The target is the tRNA threonylcarbamoyladenosine biosynthesis protein TsaE from Planctomycetota.

Target sequence: MTTPPFGQPVAQFDAVDLPKLTQLAEAIVAHLPASCVIGLVGTLGAGKTTFVQAIARAADIDSDAVTSPTFTLLQTHQGQINLHHLDAYRVADEDEFTELGVDELFEDTEAWTLVEWADRMPRVMPPETLWICMTIADDDQQRNIGLFCDDAMIQRGVDAVVRAMDAAK

Starting minibinder sequence: PTAEEFFEVFKYLVARDGEDGARYFLHKFVESGGDRELLAEILRLAREDEEAREAIEENKEEFAEYLRRNYPEFYEVFRRFFLDQ

Folding the sequences together gives this model.
């Protein structure tokens, strides 16, 4: 099985600075379904946790409470949406990941589940996963962000995000 | 997290990924609010744990160089525990 992101992104945002990241997070919260699984991909320092903080802020979660879950593996936050935040980096294998109860999190119809380093556990991630790939742009204060999905409902949400981001120009 | 909880994660990541595990730990340690005092407690625990001590000793020059370049305040703590005799 090939690891996302693979192929053509369904949306691409280049040269994303912090204000644009905030706008993108707001659009994502406004337009994606009430239950969503998001896989974050990128190198150490690419901004995955910063993006989770932006999403949390957009959902009226205290973003100062959102820290990397490397040491706890899982954190849950309550706000406009409930948000489960995981870091798969130190998980030994897909069996250990499943033992955390992620299947129940992925099926939680009233929550979003955000998994950093999700590409380490591709077979556990559900097919409706929205993959977000972050790379450092030529300006190291900016990011290039690609969105990938195979699910029609997620795709419609991403199309709305793109329209919202275009309208904000 | 407590110093012991940080230390157990450090020990695990170094055992699994070696130097790359230590670098990942330090990055996330800083993001979690880790400071000089907490690092000193972690390093004290590492000196008392045979497996962790040996892993650090095998790679201490690389750890020291990484710390000197990226976390000079942490380098001073590391030097006292593993480089000064």
């Amino acid at each position: 099985m090939t690891t996302p992101p693979f192929g053509q992104p369904v949306a691409q945002f280049d040269a994303v600075d912090l204000p644009k990241l905030t706008q993108l997070a707001e659009a994502i919260v406004a337009h994606l379904p009430a239950s969503c699984v998001i896989g974050l991909v990128g190198t150490l320092g690419a901004g995955k946790t910063t993006f989770v903080q932006a999403i949390a802020r957009a959902a009226d979660i205290d973003s100062d409470a959102v820290t990397s879950p490397t040491f706890t593996l899982l954190q849950t936050h309550q706000g406009q949406i409930n948000l489960h935040h995981l870091d798969a980096y130190r998980v030994a294998d897909e069996d250990e990941f499943t033992e955390l109860g992620v299947d129940e999190l992925f099926e939680d119809t009233e929550a979003w589940t955000l998994v950093e380093w999700a590409d380490r556990m591709p077979r556990v991630m559900p097919p409706e996963t929205l993959w977000i790939c972050m790379t450092i742009a030529d300006d190291d204060q900016q990011r290039n962000i690609g969105l990938f999905c195979d699910d029609a409902m997620i795709q419609r949400g991403v199309d709305a995000v793109v329209r919202a981001m275009d309208a904000a120009k | 997290p407590t110093a012991e909880e940080f230390f157990e994660v450090f020990k695990y990541l170094v055992a699994r990924d070696g130097e790359d595990g230590a670098r990942y730990f330090l990055h996330k340690f800083v993001e979690s609010g880790g400071d000089r005092e907490l690092l000193a407690e972690i390093l004290r625990l590492a000196r008392e744990d045979e497996e962790a001590r040996e892993a650090i000793e095998e790679n201490k020059e690389e750890f020291a160089e990484y710390l000197r370049r990226n976390y000079p305040e942490f380098y001073e703590v590391f030097r006292r525990f593993f480089l000064d005799q």

All structures and effects on binding described here are computed, not measured.

## Variant 1: D17E

Our calculations indicate that D17E, in binder helix 1, disfavors complex formation relative to the starting design. The substitution keeps the negative charge and lengthens the side chain by one methylene. Neither design is placed reliably on the target, so contacts cannot explain the loss. The starting design remains the template, the best design so far and the basis of the next variant.

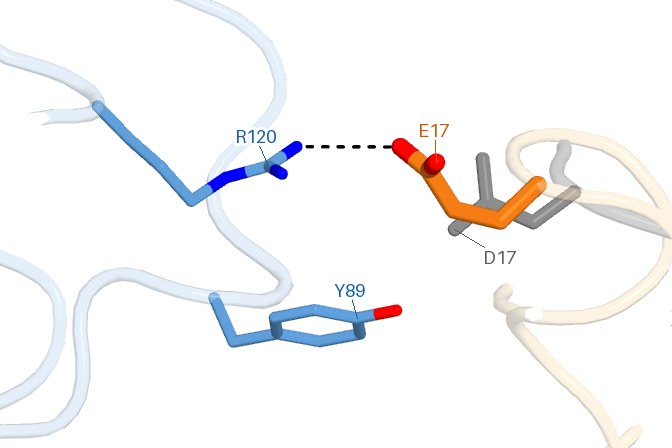
D17E, with the old side chain in gray, the new one in orange and target residues Y89 and R120 in blue. These views use one predicted model apiece and draw its polar contacts as dashes; only those that persist from model to model count as bonds in the text.

## Variant 2: L13G+D17P

With L13G+D17P present, the binder's hold on the target is predicted to loosen. Glycine removes a hydrophobic side chain from helix 1, and proline removes a backbone hydrogen-bond donor. Both can destabilize a helix, but neither substitution is tested alone and the binding geometry remains uncertain. The pair is dropped.

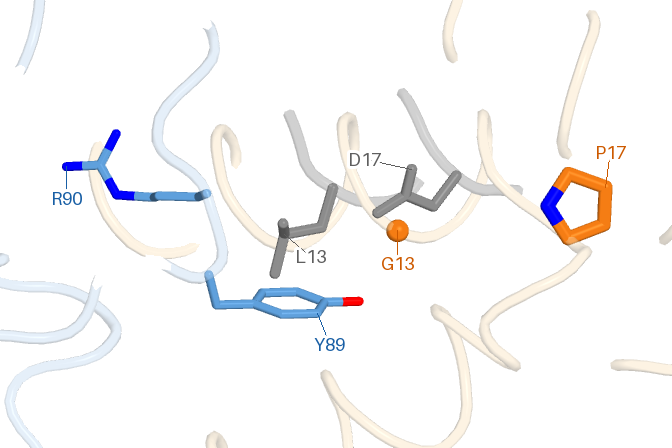
L13G+D17P, shown with target Y89 and R90.

## Variant 3: E31D

Given E31D, the model expects essentially unaltered binding. The acidic side chain in binder helix 2 becomes shorter while keeping its charge, and the binder still has no well-defined position on the target. The template is unchanged.

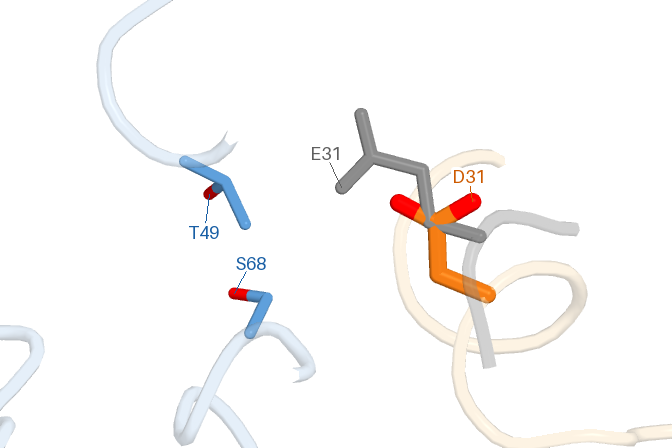
E31D, shown with target T49 and S68.

## Variant 4: E31R

Carrying E31R, the binder is predicted to attach less firmly. Together with E31D, this suggests that the position tolerates a shorter acid better than a long, positively charged side chain, although no dependable contacts show why. The template keeps E31.

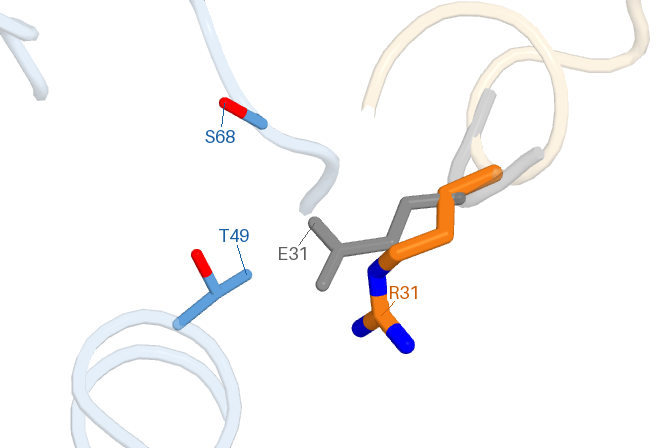
E31R, shown with target T49 and S68.

## Variant 5: R16V

In the R16V variant, predicted recognition of the target is poorer than in the template. Binder helix 1 exchanges a long, charged hydrogen-bond donor for a short, branched hydrophobe that is less suited to helices. With neither complex clearly defined, the loss cannot be traced to a contact. R16 stays.

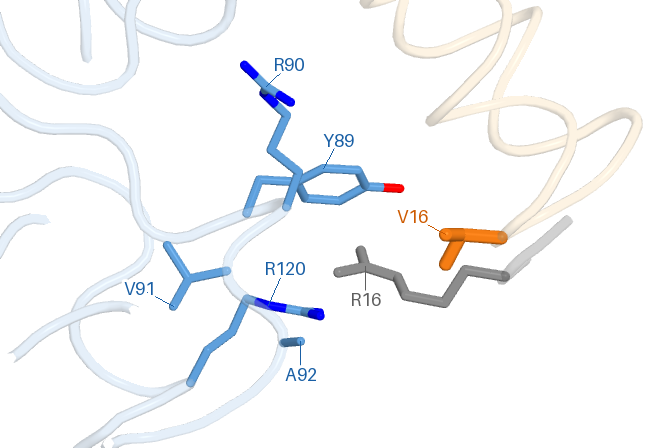
R16V, shown with target Y89, R90, V91, A92 and R120.

## Variant 6: P1L+Y12D+D17Y+K28Y

Our calculations indicate that P1L+Y12D+D17Y+K28Y disfavors complex formation. The binder gains a leucine at its N terminus, an aromatic and an acidic residue trade places in helix 1, and helix 2 loses a positive charge. Its placement remains unreliable, and the individual effects cannot be separated. None of the substitutions is kept.

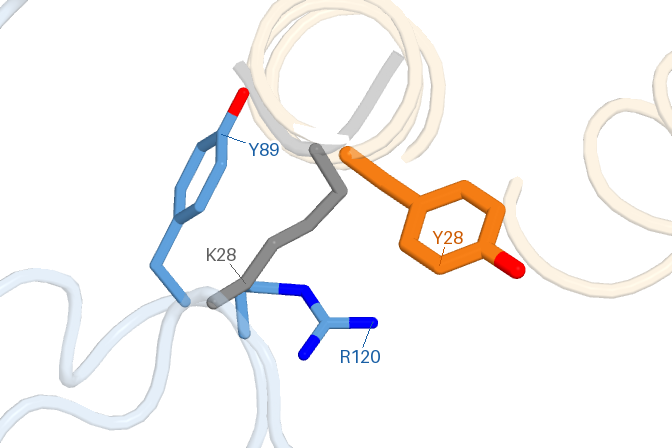
K28Y, with the old binder laid onto the new pose and target Y89 and R120 drawn.

## Variant 7: F6V+D17I+D20I+K28N

With F6V+D17I+D20I+K28N present, the binder's hold is expected to loosen. Two aspartates become hydrophobic, an aromatic ring gives way to a small aliphatic group, and a lysine becomes a shorter, neutral amide. No credible interface emerges to explain the result, and the starting design remains the template.

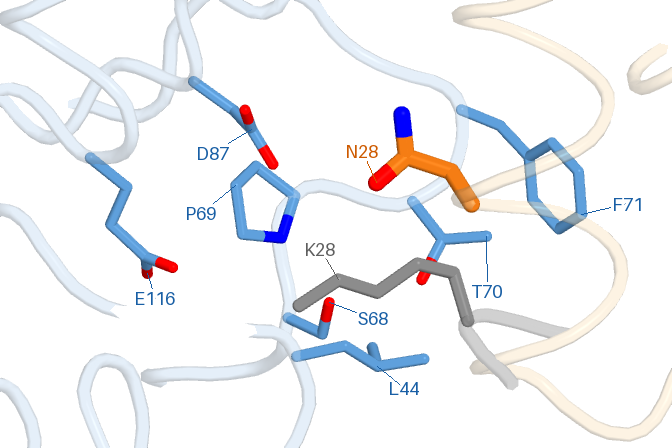
K28N, shown with target residues including L44, S68, T70 and F71.

## Variant 8: F10L

Given F10L, the model expects about the same binding. Leucine preserves the hydrophobic character of this helix 1 position, so the aromatic ring appears to matter little in a binder whose orientation is still unsettled. The substitution is not carried forward.

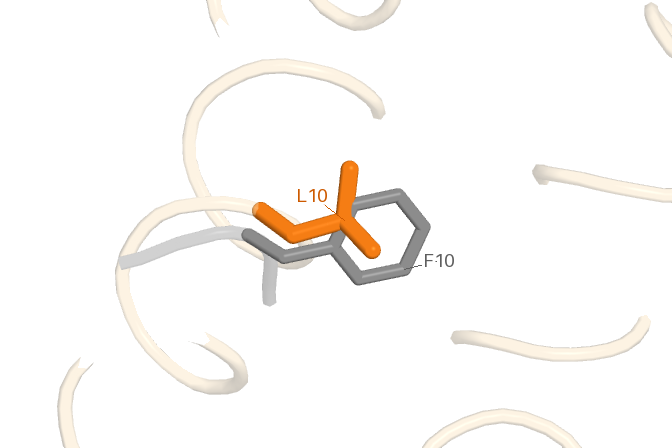
F10L, with no target residue close enough to be drawn.

## Variant 9: V9I+S32Q

Carrying V9I+S32Q, the binder is predicted to attach more firmly, and it now adopts a well-defined position on the target. Binder I9 in helix 1 rests against target F71 and R90, while binder Q32 in helix 2 also meets F71.

Both new side chains are longer than those they replace. Isoleucine may better reach the phenyl ring and the aliphatic part of the arginine, and glutamine can lay its methylenes or flat amide against a ring. Either or both could account for the gain. This variant becomes the template.

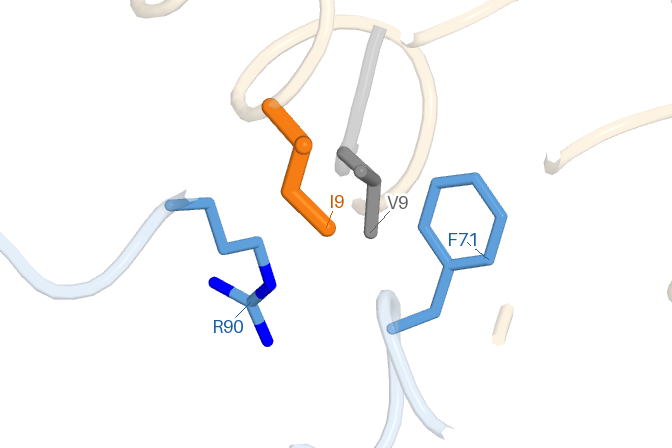
V9I, shown with target F71 and R90.

## Variant 10: I9Y

In the I9Y variant, predicted recognition is far poorer than in the template. Binder I9 sits against target F71 and R90, whereas with tyrosine the binder can no longer be placed reliably. The site probably suits a compact aliphatic group better than a large, rigid ring with a polar tip. I9 stays.

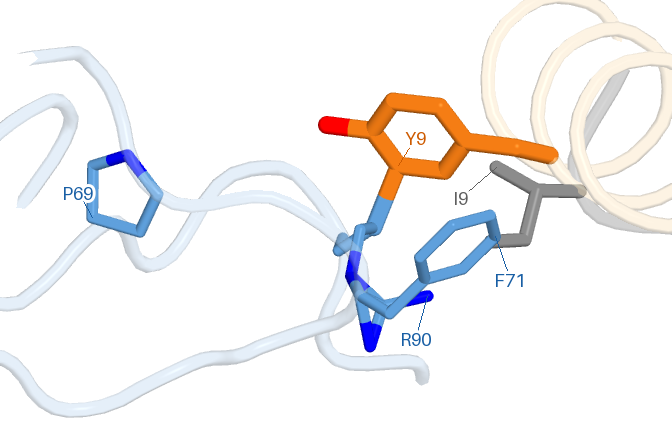
I9Y, shown with target P69, F71 and R90.

## Variant 11: R16L

Our calculations indicate that R16L strongly disfavors complex formation. In the template, binder R16 forms a hydrogen bond to the backbone of target Y89 while lying near the positive charge of target R120. Leucine would relieve that repulsion but cannot make the side-chain bond, and the defined binding mode is lost. The bond plausibly outweighs the charge penalty, in keeping with the earlier loss for R16V. R16 is retained.

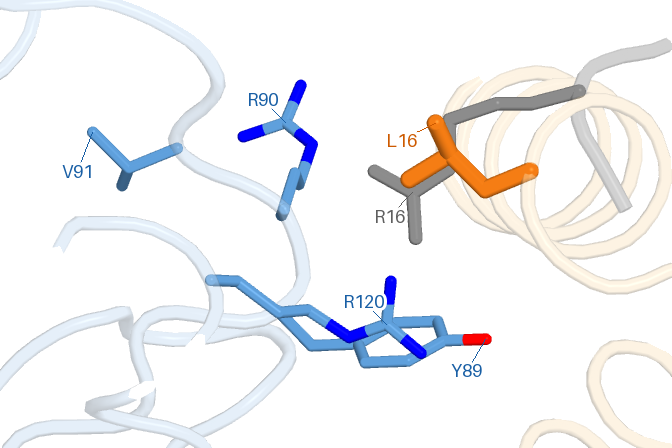
R16L, shown with target Y89, R90, V91 and R120.

## Variant 12: P1M+F29L+L45R+E50P

With P1M+F29L+L45R+E50P present, the binder's hold is predicted to tighten. Binder P1 only grazes target F71, whereas the longer, flexible M1 lies against it. Binder position 29 makes marginal contact with F71 before and after, and positions 45 in helix 3 and 50 in helix 4 have no consistent target contact in either design. Added hydrophobic cover on F71 may help, but no variant isolates P1M. All four substitutions enter the template.

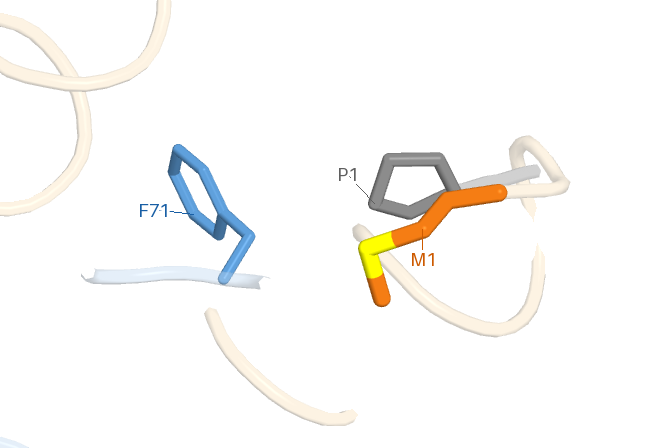
P1M, shown with target F71.

## Variant 13: I9E

Given I9E, the model expects greatly diminished binding. The isoleucine's contacts with target F71 and R90 give way to an ill-defined complex. Glutamate could in principle pair with R90, but losing hydrophobic surface and placing a charge beside F71 probably costs more. As with I9Y, the result points to a preference for an aliphatic residue, and I9 is kept.

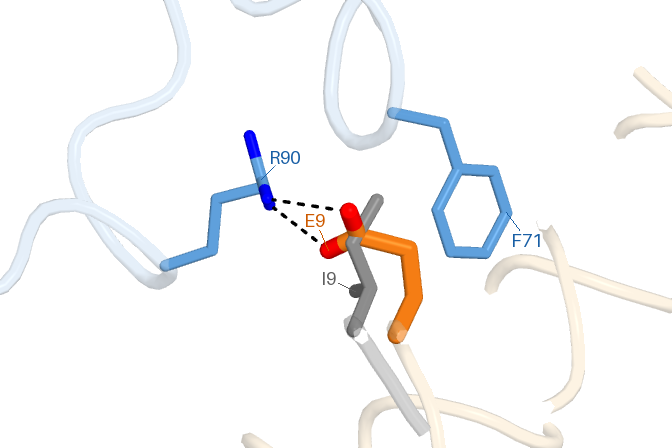
I9E, shown with target F71 and R90.

## Variant 14: G21I+L29I

Carrying G21I+L29I, the binder is predicted to attach far less firmly. In helix 2 of the template, G21 just brushes target Y89 and L29 just brushes target F71; the variant has no dependable orientation. Isoleucine at 21 may crowd a close approach that glycine permits, and branching nearer the backbone at 29 may disturb helix packing. These explanations cannot be separated, and both substitutions are dropped.

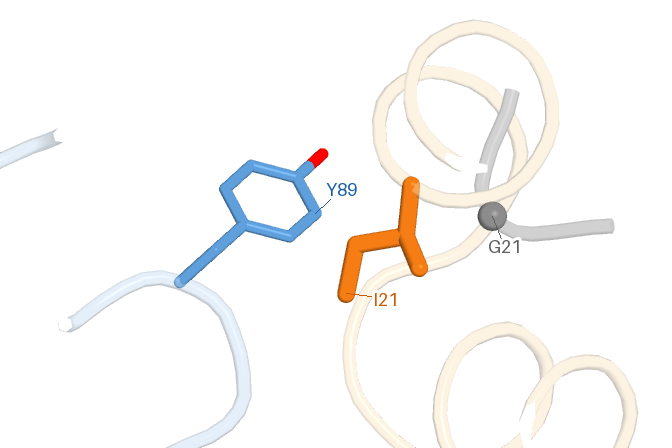
G21I, shown with target Y89.

## Variant 15: F74E

In the F74E variant, predicted recognition is greatly improved over the template. Position 74 lies in binder helix 5, and neither residue there makes a persistent target contact. Elsewhere, binder R23 in helix 2 gains a contact with target L44. Replacing an aromatic residue with an acid may shift how the binder's helices sit together, but direct contacts do not explain the gain. E74 joins the template.

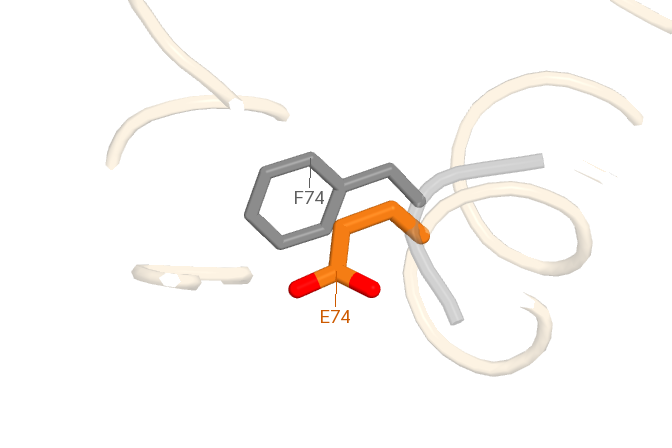
F74E, with the old binder laid onto the new pose and no target residue near enough to be drawn.

## Variant 16: I9Y+L13E+D20A+K28G

Our calculations indicate that I9Y+L13E+D20A+K28G strongly disfavors complex formation. In the template, binder I9 contacts target F71 and R90, binder L13 lies against target Y89 and R90, and binder K28 runs along target S68, T70 and F71. Binder D20 only skims target Y89.

The variant loses its defined placement. I9Y is already damaging alone in an earlier template and may be sufficient here, while adding a charge at 13 and removing the side chain at 28 could compound the loss. The template is unchanged.

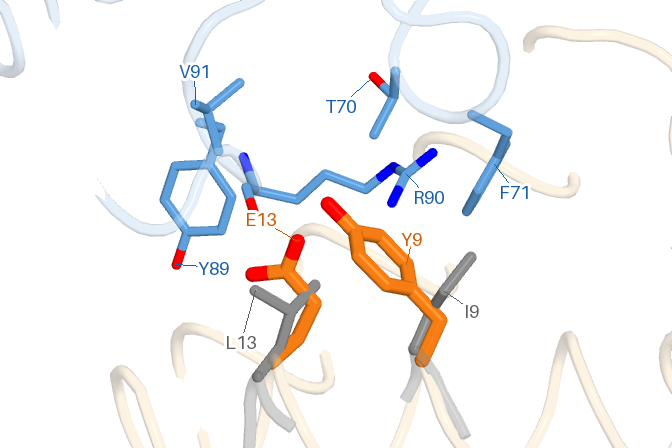
I9Y and L13E, with the variant laid onto the earlier design's pose and target T70, F71, Y89, R90 and V91 drawn.

## Final design and target preferences

The best design is variant 15, which carries P1M+V9I+F29L+S32Q+L45R+E50P+F74E. It is predicted to bind far better than the starting design, through a confidently modelled interface.

Final sequence: MTAEEFFEIFKYLVARDGEDGARYFLHKLVEQGGDRELLAEILRRAREDPEAREAIEENKEEFAEYLRRNYPEEYEVFRRFFLDQ

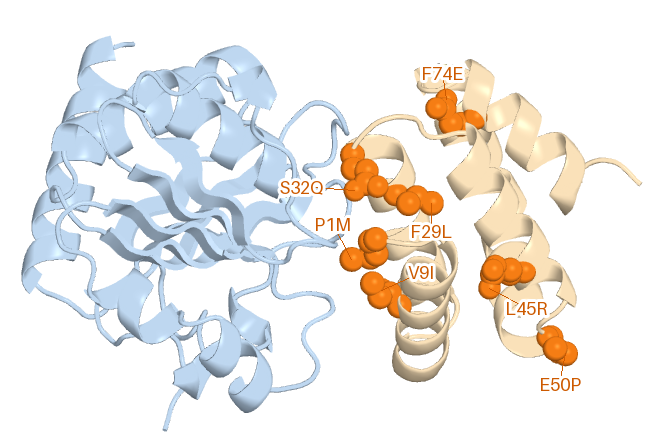
The final complex, with the target in pale blue, the binder in pale orange and side chains that differ from the start as orange spheres.

The predictions favor a binder whose first two helices cover target F71 and Y89. Target F71 is surrounded by hydrophobic F6, I9, F25 and L29 of the binder, together with the long side chains of K28 and Q32. Binder L13 covers target Y89 and R90, binder Y12 meets target A92, and binder R16 and D17 form hydrogen bonds to target Y89.

Binder Y24 combines both kinds of interaction, lying against target L44, T70, Y89 and W117 and forming hydrogen bonds to target D87 and W117. Binder R23 and H27 add cover on target L44. These three binder positions are never substituted, so their roles rest on the modelled structure alone.

The clearest predicted preferences in the binder are a medium aliphatic side chain at 9, arginine at 16, aspartate over glutamate at 17 and, outside the interface, glutamate over phenylalanine at 74. Combined substitutions give weaker support for keeping hydrophobic L13, small G21 and long K28. The predictions favor avoiding tyrosine or an acid at 9, aliphatic replacements at 16, arginine at 31 and, more tentatively, helix-breaking residues in helix 1.